Client: Which surface does my nanobody cover on this bacterial reactive intermediate/imine deaminase?

Target: MPASKKVPAPKGPYSPWVKAAGFIYVSGQGPVNPETGEVFLGDIAGQTRMTLDNIEAVLEDAGAHLSDVIKTTVFLTDIKNFGAMNEVYAGRFGAIRPARTTVQAAALPLGIAVEIDAVAVDPKAGRKITRLGDE

Starting nanobody: EVQLVESGGGVVQPGGSLRLSCAASGFTFSKYIMYWYRQAAGIERELIARISDEGIASYVDSVKGRFTISRDNSENTMYLQMNSLRAEDTGLYYCAAEDADRGRHPVPDYWGQGTLVTVSS

This is the structural model for those sequences.
Amino acid sequence: MPASKKVPAPKGPYSPWVKAAGFIYVSGQGPVNPETGEVFLGDIAGQTRMTLDNIEAVLEDAGAHLSDVIKTTVFLTDIKNFGAMNEVYAGRFGAIRPARTTVQAAALPLGIAVEIDAVAVDPKAGRKITRLGDE
Amino acid sequence: EVQLVESGGGVVQPGGSLRLSCAASGFTFSKYIMYWYRQAAGIERELIARISDEGIASYVDSVKGRFTISRDNSENTMYLQMNSLRAEDTGLYYCAAEDADRGRHPVPDYWGQGTLVTVSS
Repeated sequence: MPASKKVPAPKGPYSPWVKAAGFIYVSGQGPVNPETGEVFLGDIAGQTRMTLDNIEAVLEDAGAHLSDVIKTTVFLTDIKNFGAMNEVYAGRFGAIRPARTTVQAAALPLGIAVEIDAVAVDPKAGRKITRLGDE
Repeated sequence: EVQLVESGGGVVQPGGSLRLSCAASGFTFSKYIMYWYRQAAGIERELIARISDEGIASYVDSVKGRFTISRDNSENTMYLQMNSLRAEDTGLYYCAAEDADRGRHPVPDYWGQGTLVTVSS
């Protein structure tokens, strides 16, 4: 078995992921270092990078990969950060192209500026992903 | 009644140091995540540092390496050691508290009234 990345421990009444009906629902992740618990409060690119690393770790713990993601929701505390967030996001999801919503939130927990959740198809459920332009 | 009382603000020259304190009462201090925010004139309040109930510190880039957040659970007090102060550090400094066990809250549960720090040449 490949070594799984450590998943940040949930602090509250929620699960990092839930599987149901062939889908994997990933709780909103933020830029929390899963090894130390430190919250990265630096630049938006770094926050986005760590957030997506944590989403990937949660998916791998659930037996899936970023390529299985079909929907993301991106929460920003300042919509002007869209460009910096999107550059990092495109590097991870550019080939995958999940459906996406991006919104400005009045606040996010932990003092963070970026939070992302995801929905994936469980690869063990045997379901196909179809996108506009597929044959 | 929950109270957070900041102290230690004052006027300092650039390059100087100050140590802020936040005395807490009315809740179980060791179970709370503690924050320092600052507000410069005409600007929204901004987070500058946090320290978890387990003592894990996090800082925004503008203060990292210059400021140190700490806590003393036996004294119900959080501190902010501010070194190498700059003019842009001028502002009203607030402590805030968030219950670590209630899940992810978008804003802190409790706020102090603030202590003023002025960095002027």

Consultant: A patch of loops around target K11, V39 and P109, numbering each chain sequentially rather than by antibody convention. The binder's CDR2 and neighboring framework cover target E38, V39 and L41, while CDR3 reaches K11, Y14 and P109. All structures and binding outcomes here are computed estimates; none has been measured.

Client: Would A57P with D101Y be a step backward for this binder?

Consultant: No, a predicted step forward, and the pair enters the baseline. Binder position 57 still only grazes target E38. In CDR3, Y101 brushes target K11 and G12, where aspartate had no steady contact. Binder R104 loses its salt bridge to target E115 but gains a hydrogen bond to Y14. Neither replacement can be credited alone.

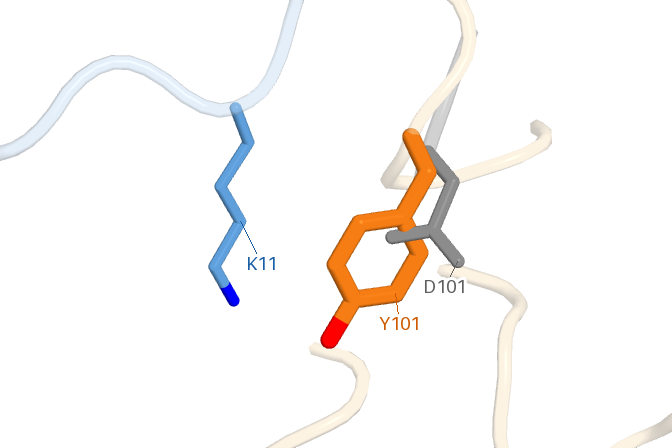
D101Y beside target K11, with the old side chain gray, the new one orange and target residues blue. Each close-up shows one of several predicted models, with close polar atoms joined by dashes; only those that persist from model to model count as bonds in the text.

Client: True or false: I56H with H105L would favor binding over the baseline.

Consultant: False; predicted binding falls sharply. Binder I56 rested against target G37 and E38, while H105 skimmed target P109. The variant cannot be placed reliably, so its contacts offer no explanation.

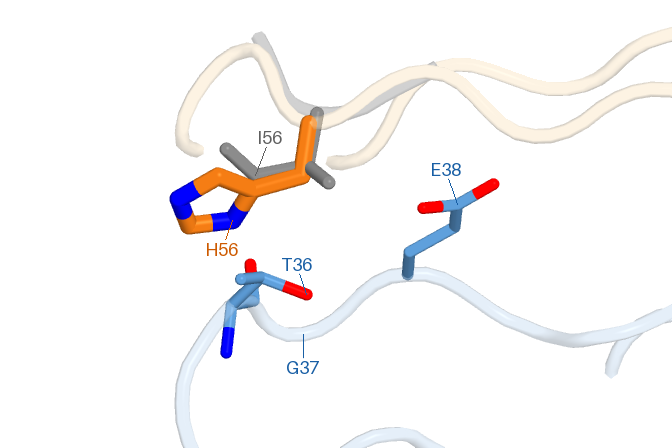
I56H beside target T36, G37 and E38.

Client: Suppose I introduce Y101G and P106A. What happens?

Consultant: Predicted binding decreases greatly. Binder G101 only brushes target K11, and A106 keeps proline's contact with target A107 but loses L108. Both side chains shrink, so reduced packing is a plausible cause.

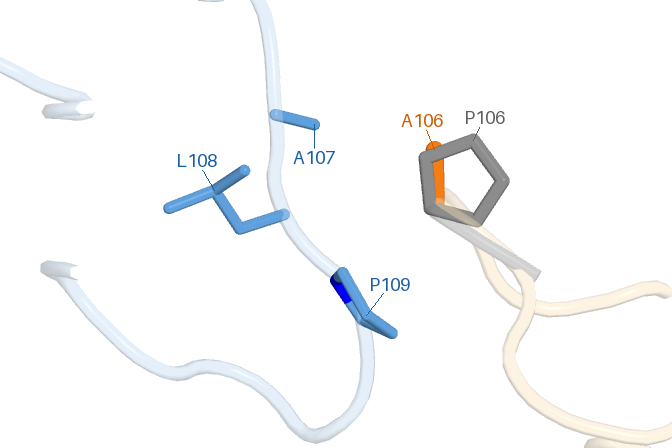
P106A beside target A107, L108 and P109.

Client: Rank S58D with Y101G against the baseline.

Consultant: The baseline is predicted to be far stronger, and the variant has no dependable pose. Binder S58 hydrogen-bonded to the backbone of target V39 and lay against L41. Aspartate may suit that snug site poorly, though the binder also loses its Y101 ring.

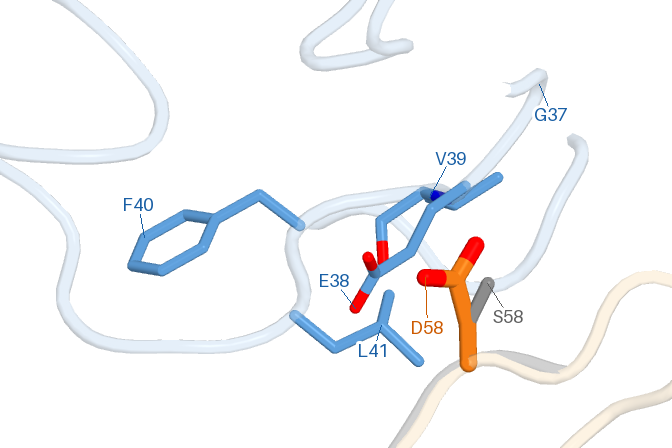
S58D laid onto the earlier pose, beside target G37 through L41.

Client: Would skipping I56H with G103S mean missing a better binder?

Consultant: No, expected binding declines steeply, with no trustworthy placement. Binder G103 made a backbone hydrogen bond with target K11, perhaps helped by glycine's flexibility. But I56H again alters the residue facing target E38, so either replacement could be responsible.

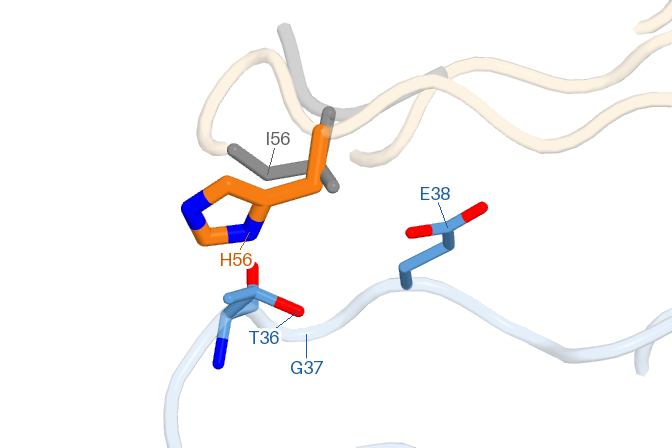
I56H near target T36, G37 and E38.

Client: Would Y35D with I56R set the binder back?

Consultant: Yes, modelled binding worsens greatly. Binder Y35 grazed target L110, and I56 lay against target G37 and E38. Adding charge at these spots may be costly, but no reliable structure emerges to support that.

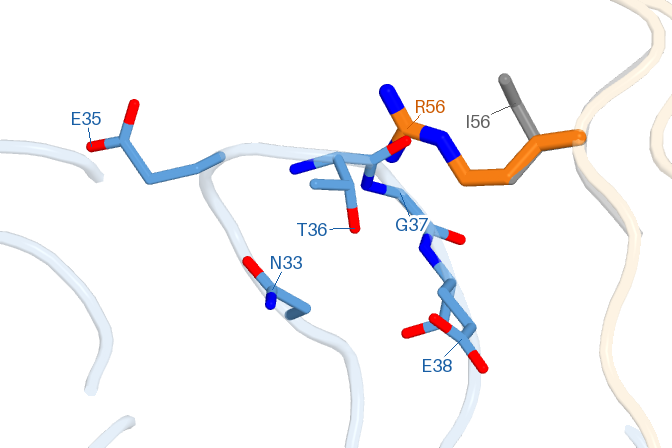
I56R laid onto the earlier pose, near target N33 and E35 through E38.

Client: True or false: P57Y with P106W would favor binding.

Consultant: False; the prediction is much weaker binding, with an uncertain pose. Binder P57 skimmed target E38, and P106 nestled against target A107 and L108. Exchanging two rigid prolines for bulky aromatics could reshape the loops or crowd the interface.

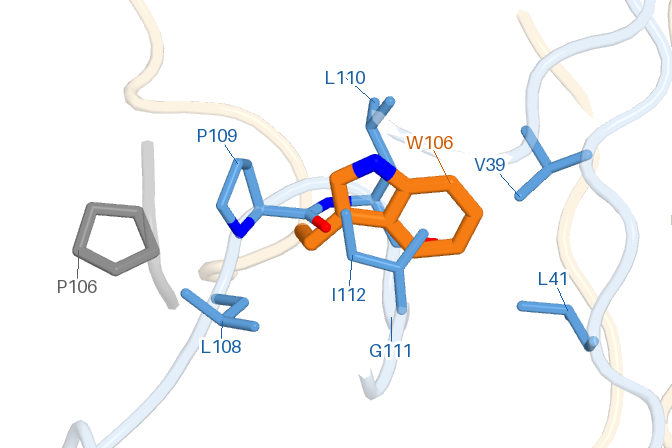
P106W laid onto the earlier pose, near target V39, L41 and L108 through I112.

Client: What happens if I introduce Y35M and R50L?

Consultant: Predicted binding increases, and both join the baseline. Binder R50 held a charge against hydrophobic target V39, L41 and L110. Leucine contacts V39 and L110 without that charge, probably a better match. Binder M35 loses tyrosine's faint contact with target L110, while Y101 settles against target K11. The two replacements' contributions cannot be separated.

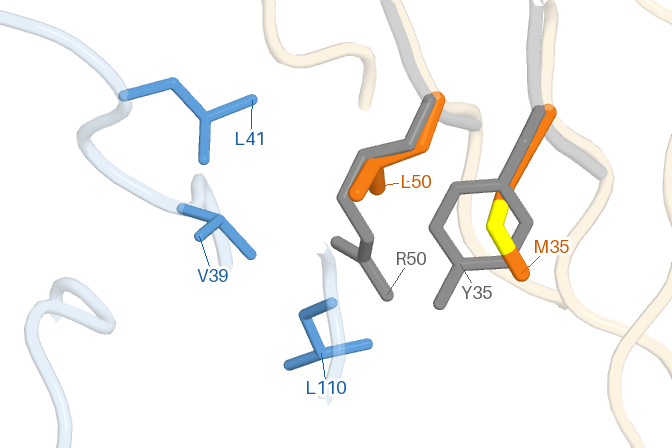
R50L and Y35M beside target V39, L41 and L110.

Client: Which binds more strongly, P108V with D109M or the baseline?

Consultant: The variant is predicted stronger and becomes the baseline. Neither CDR3 position steadily touches the target, before or after. Elsewhere, binder I33 and M35 now meet target L110, and L50 reaches target L41, although P106 leaves target A107. The benefit may be indirect, through loop shape.

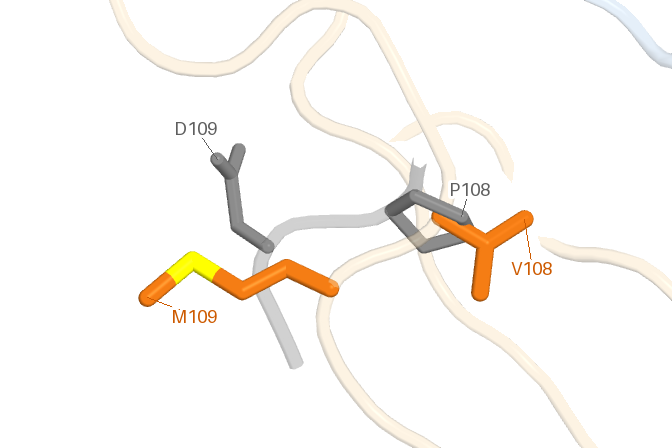
P108V and D109M, with no target residue close enough to draw.

Client: If I pass over S58R with G103E, do I miss an improvement?

Consultant: No, computed binding drops heavily, and the pose is unresolved. Arginine may be too large where binder S58 bonded to the backbone of target V39. Binder G103, which in this baseline only skims target G12 and P13, also gains bulk and charge.

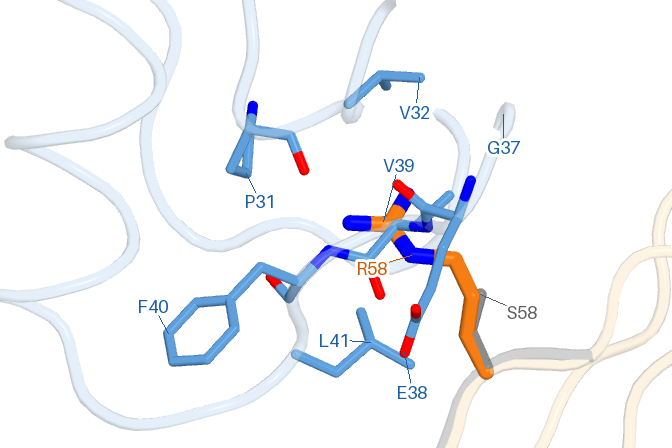
S58R laid onto the earlier pose, near target P31, V32 and G37 through L41.

Client: Would E98V with V107Y be a step backward?

Consultant: Yes, a large one in the predictions. In the baseline, binder E98 lies against target P109 and hydrogen-bonds to the backbone of L110; valine does neither. Binder V107 contacted target A107, whereas tyrosine merely grazes P109. Binder M35 and L50 lose packing too.

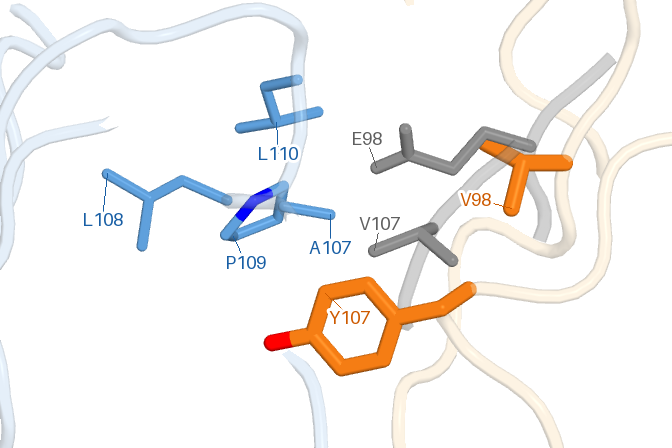
V107Y and E98V beside target A107 through L110.

Client: True or false: I56L with Y59I would improve on the baseline.

Consultant: False; binding is predicted to weaken. Binder L56 keeps the contact with target E38 and adds G37, and position 59 still brushes target L41. The cost may lie elsewhere: binder I33 leaves target L110, and binder E54 loses its salt bridge to target K11.

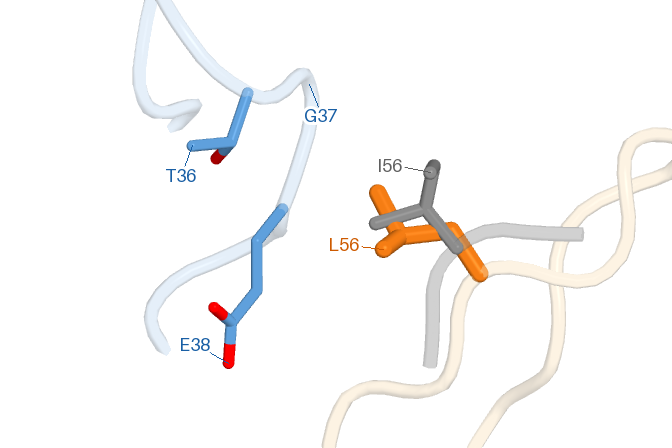
I56L beside target T36, G37 and E38.

Client: Say I introduce E98F and Y101S. How does binding respond?

Consultant: It is expected to decrease sharply. Binder F98 loses glutamate's hold on target P109 and L110. Binder Y101 lay across target K11, G12 and P13, which the small serine hardly reaches. Binder R102 also loses a backbone hydrogen bond with target K11.

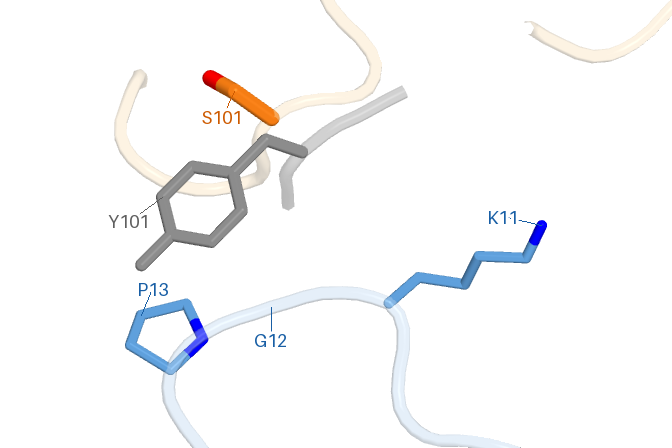
Y101S beside target K11, G12 and P13.

Client: How does E98N with Y101Q rank against the baseline?

Consultant: The baseline is far stronger in the predictions. Binder N98 only grazes target L110, without glutamate's hydrogen bond, and Q101 skims the target loop that tyrosine covered. Polarity alone seems insufficient; glutamate's reach and charge, tyrosine's flat ring, or both may matter.

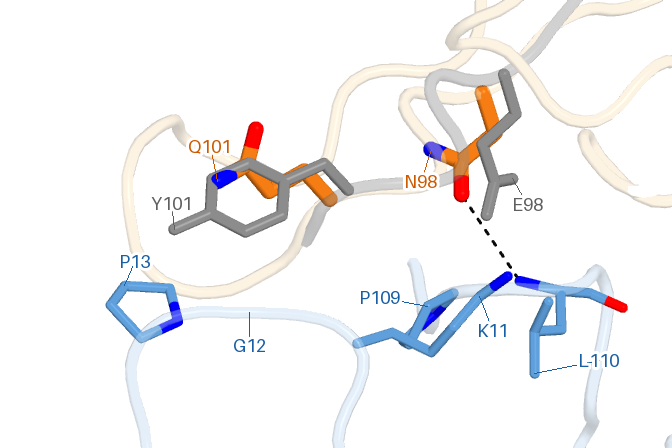
Y101Q and E98N beside target K11, G12, P13, P109 and L110.

Client: Would leaving out P106V with V107Y cost me a better binder?

Consultant: No, predicted binding declines. Binder position 106 loses its light touch on target P109, and Y107 again trades packing against target A107 for a glancing contact with P109. The drop is smaller than when V107Y accompanied E98V, consistent with an important role for E98.

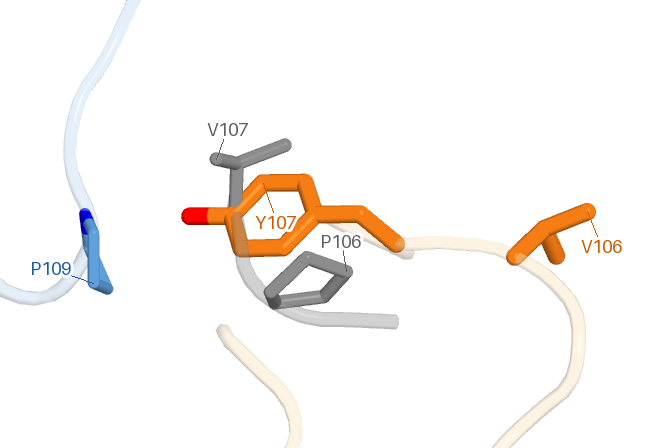
V107Y and P106V near target P109, with the old binder laid onto the new pose.

Client: Would L50Y with D53Y be a setback?

Consultant: Yes, modelled binding is far worse, with no credible pose. Binder L50 fitted against target L41 and L110, where tyrosine may be too bulky. Binder D53 only brushed target K11, but its replacement could contribute.

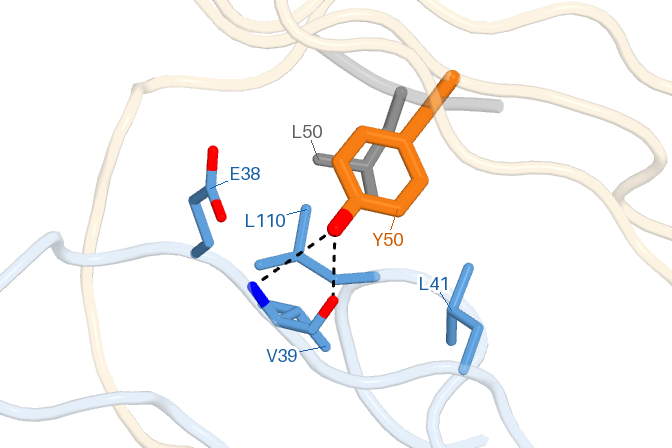
L50Y beside target E38, V39, L41 and L110.

Client: True or false: I56F with G103Y would strengthen binding.

Consultant: False; computed binding is much weaker. Binder F56 gives up isoleucine's packing against target E38 and just grazes T36. Binder Y103 meets target P13 more fully than glycine did, so a closer contact need not mean a better design.

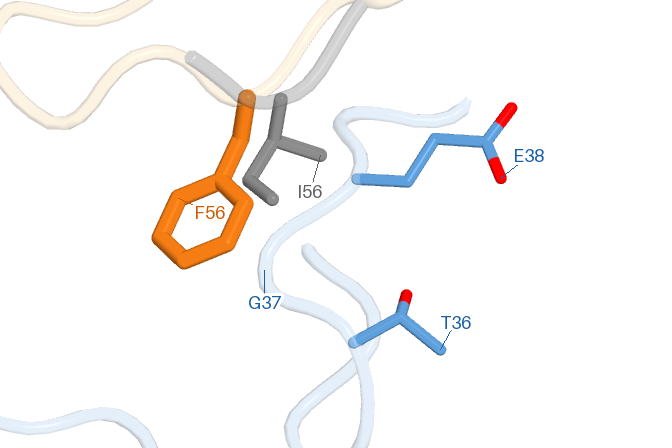
I56F beside target T36, G37 and E38.

Client: What happens with I56T and E98V?

Consultant: Predicted binding falls steeply. Binder T56 stays against target E38 and adds a hydrogen bond to the backbone of T36. However, binder V98 loses the contacts with target P109 and L110, and binder M35, L50 and Y101 each lose packing. Those losses probably outweigh the new bond.

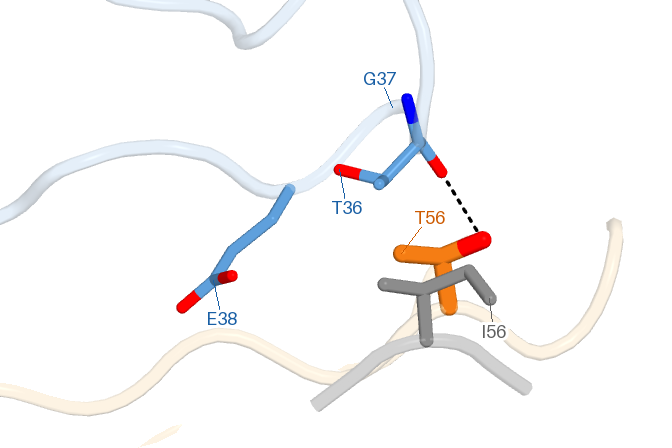
I56T beside target T36, G37 and E38.

Client: Which design comes out best overall?

Consultant: The one carrying Y35M, R50L, A57P, D101Y, P108V and D109M. It is predicted to bind far better than the start, with a confidently modelled interface.

Final sequence: EVQLVESGGGVVQPGGSLRLSCAASGFTFSKYIMMWYRQAAGIERELIALISDEGIPSYVDSVKGRFTISRDNSENTMYLQMNSLRAEDTGLYYCAAEDAYRGRHPVVMYWGQGTLVTVSS

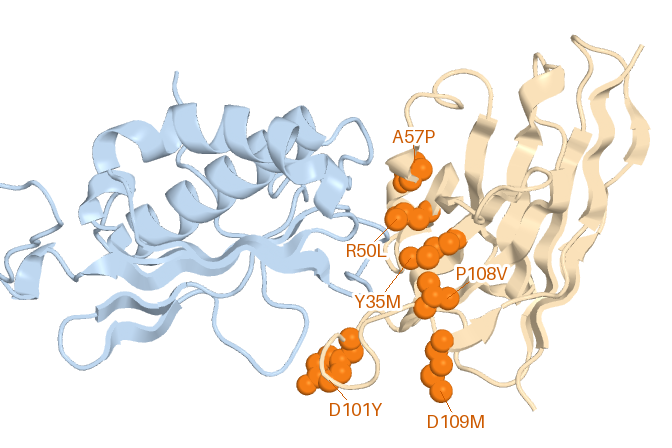
The final complex, with the target pale blue, the binder pale orange and side chains that differ from the start as orange spheres.

Client: So what does this target want from a binder?

Consultant: The predictions favor moderately sized hydrophobic side chains around target L41 and L110, supplied by binder I33, M35, L47 and L50. Beside them, the binder's small S58 and longer E98 hydrogen-bond to the target backbone at V39 and L110. Target K11 takes a salt bridge from acidic E54, a backbone bond from R102 and packing from aromatic Y101. Branched, nonpolar I56 and V107 suit target E38 and A107, respectively, and binder V108 with M109 seems to help indirectly.

Because replacements came in pairs, single-position rules remain inferences. Still, the predictions argue against charge at binder position 58, aromatic bulk at 50 or 107, shrinking Y101, and replacing I56, E98, G103 or P106.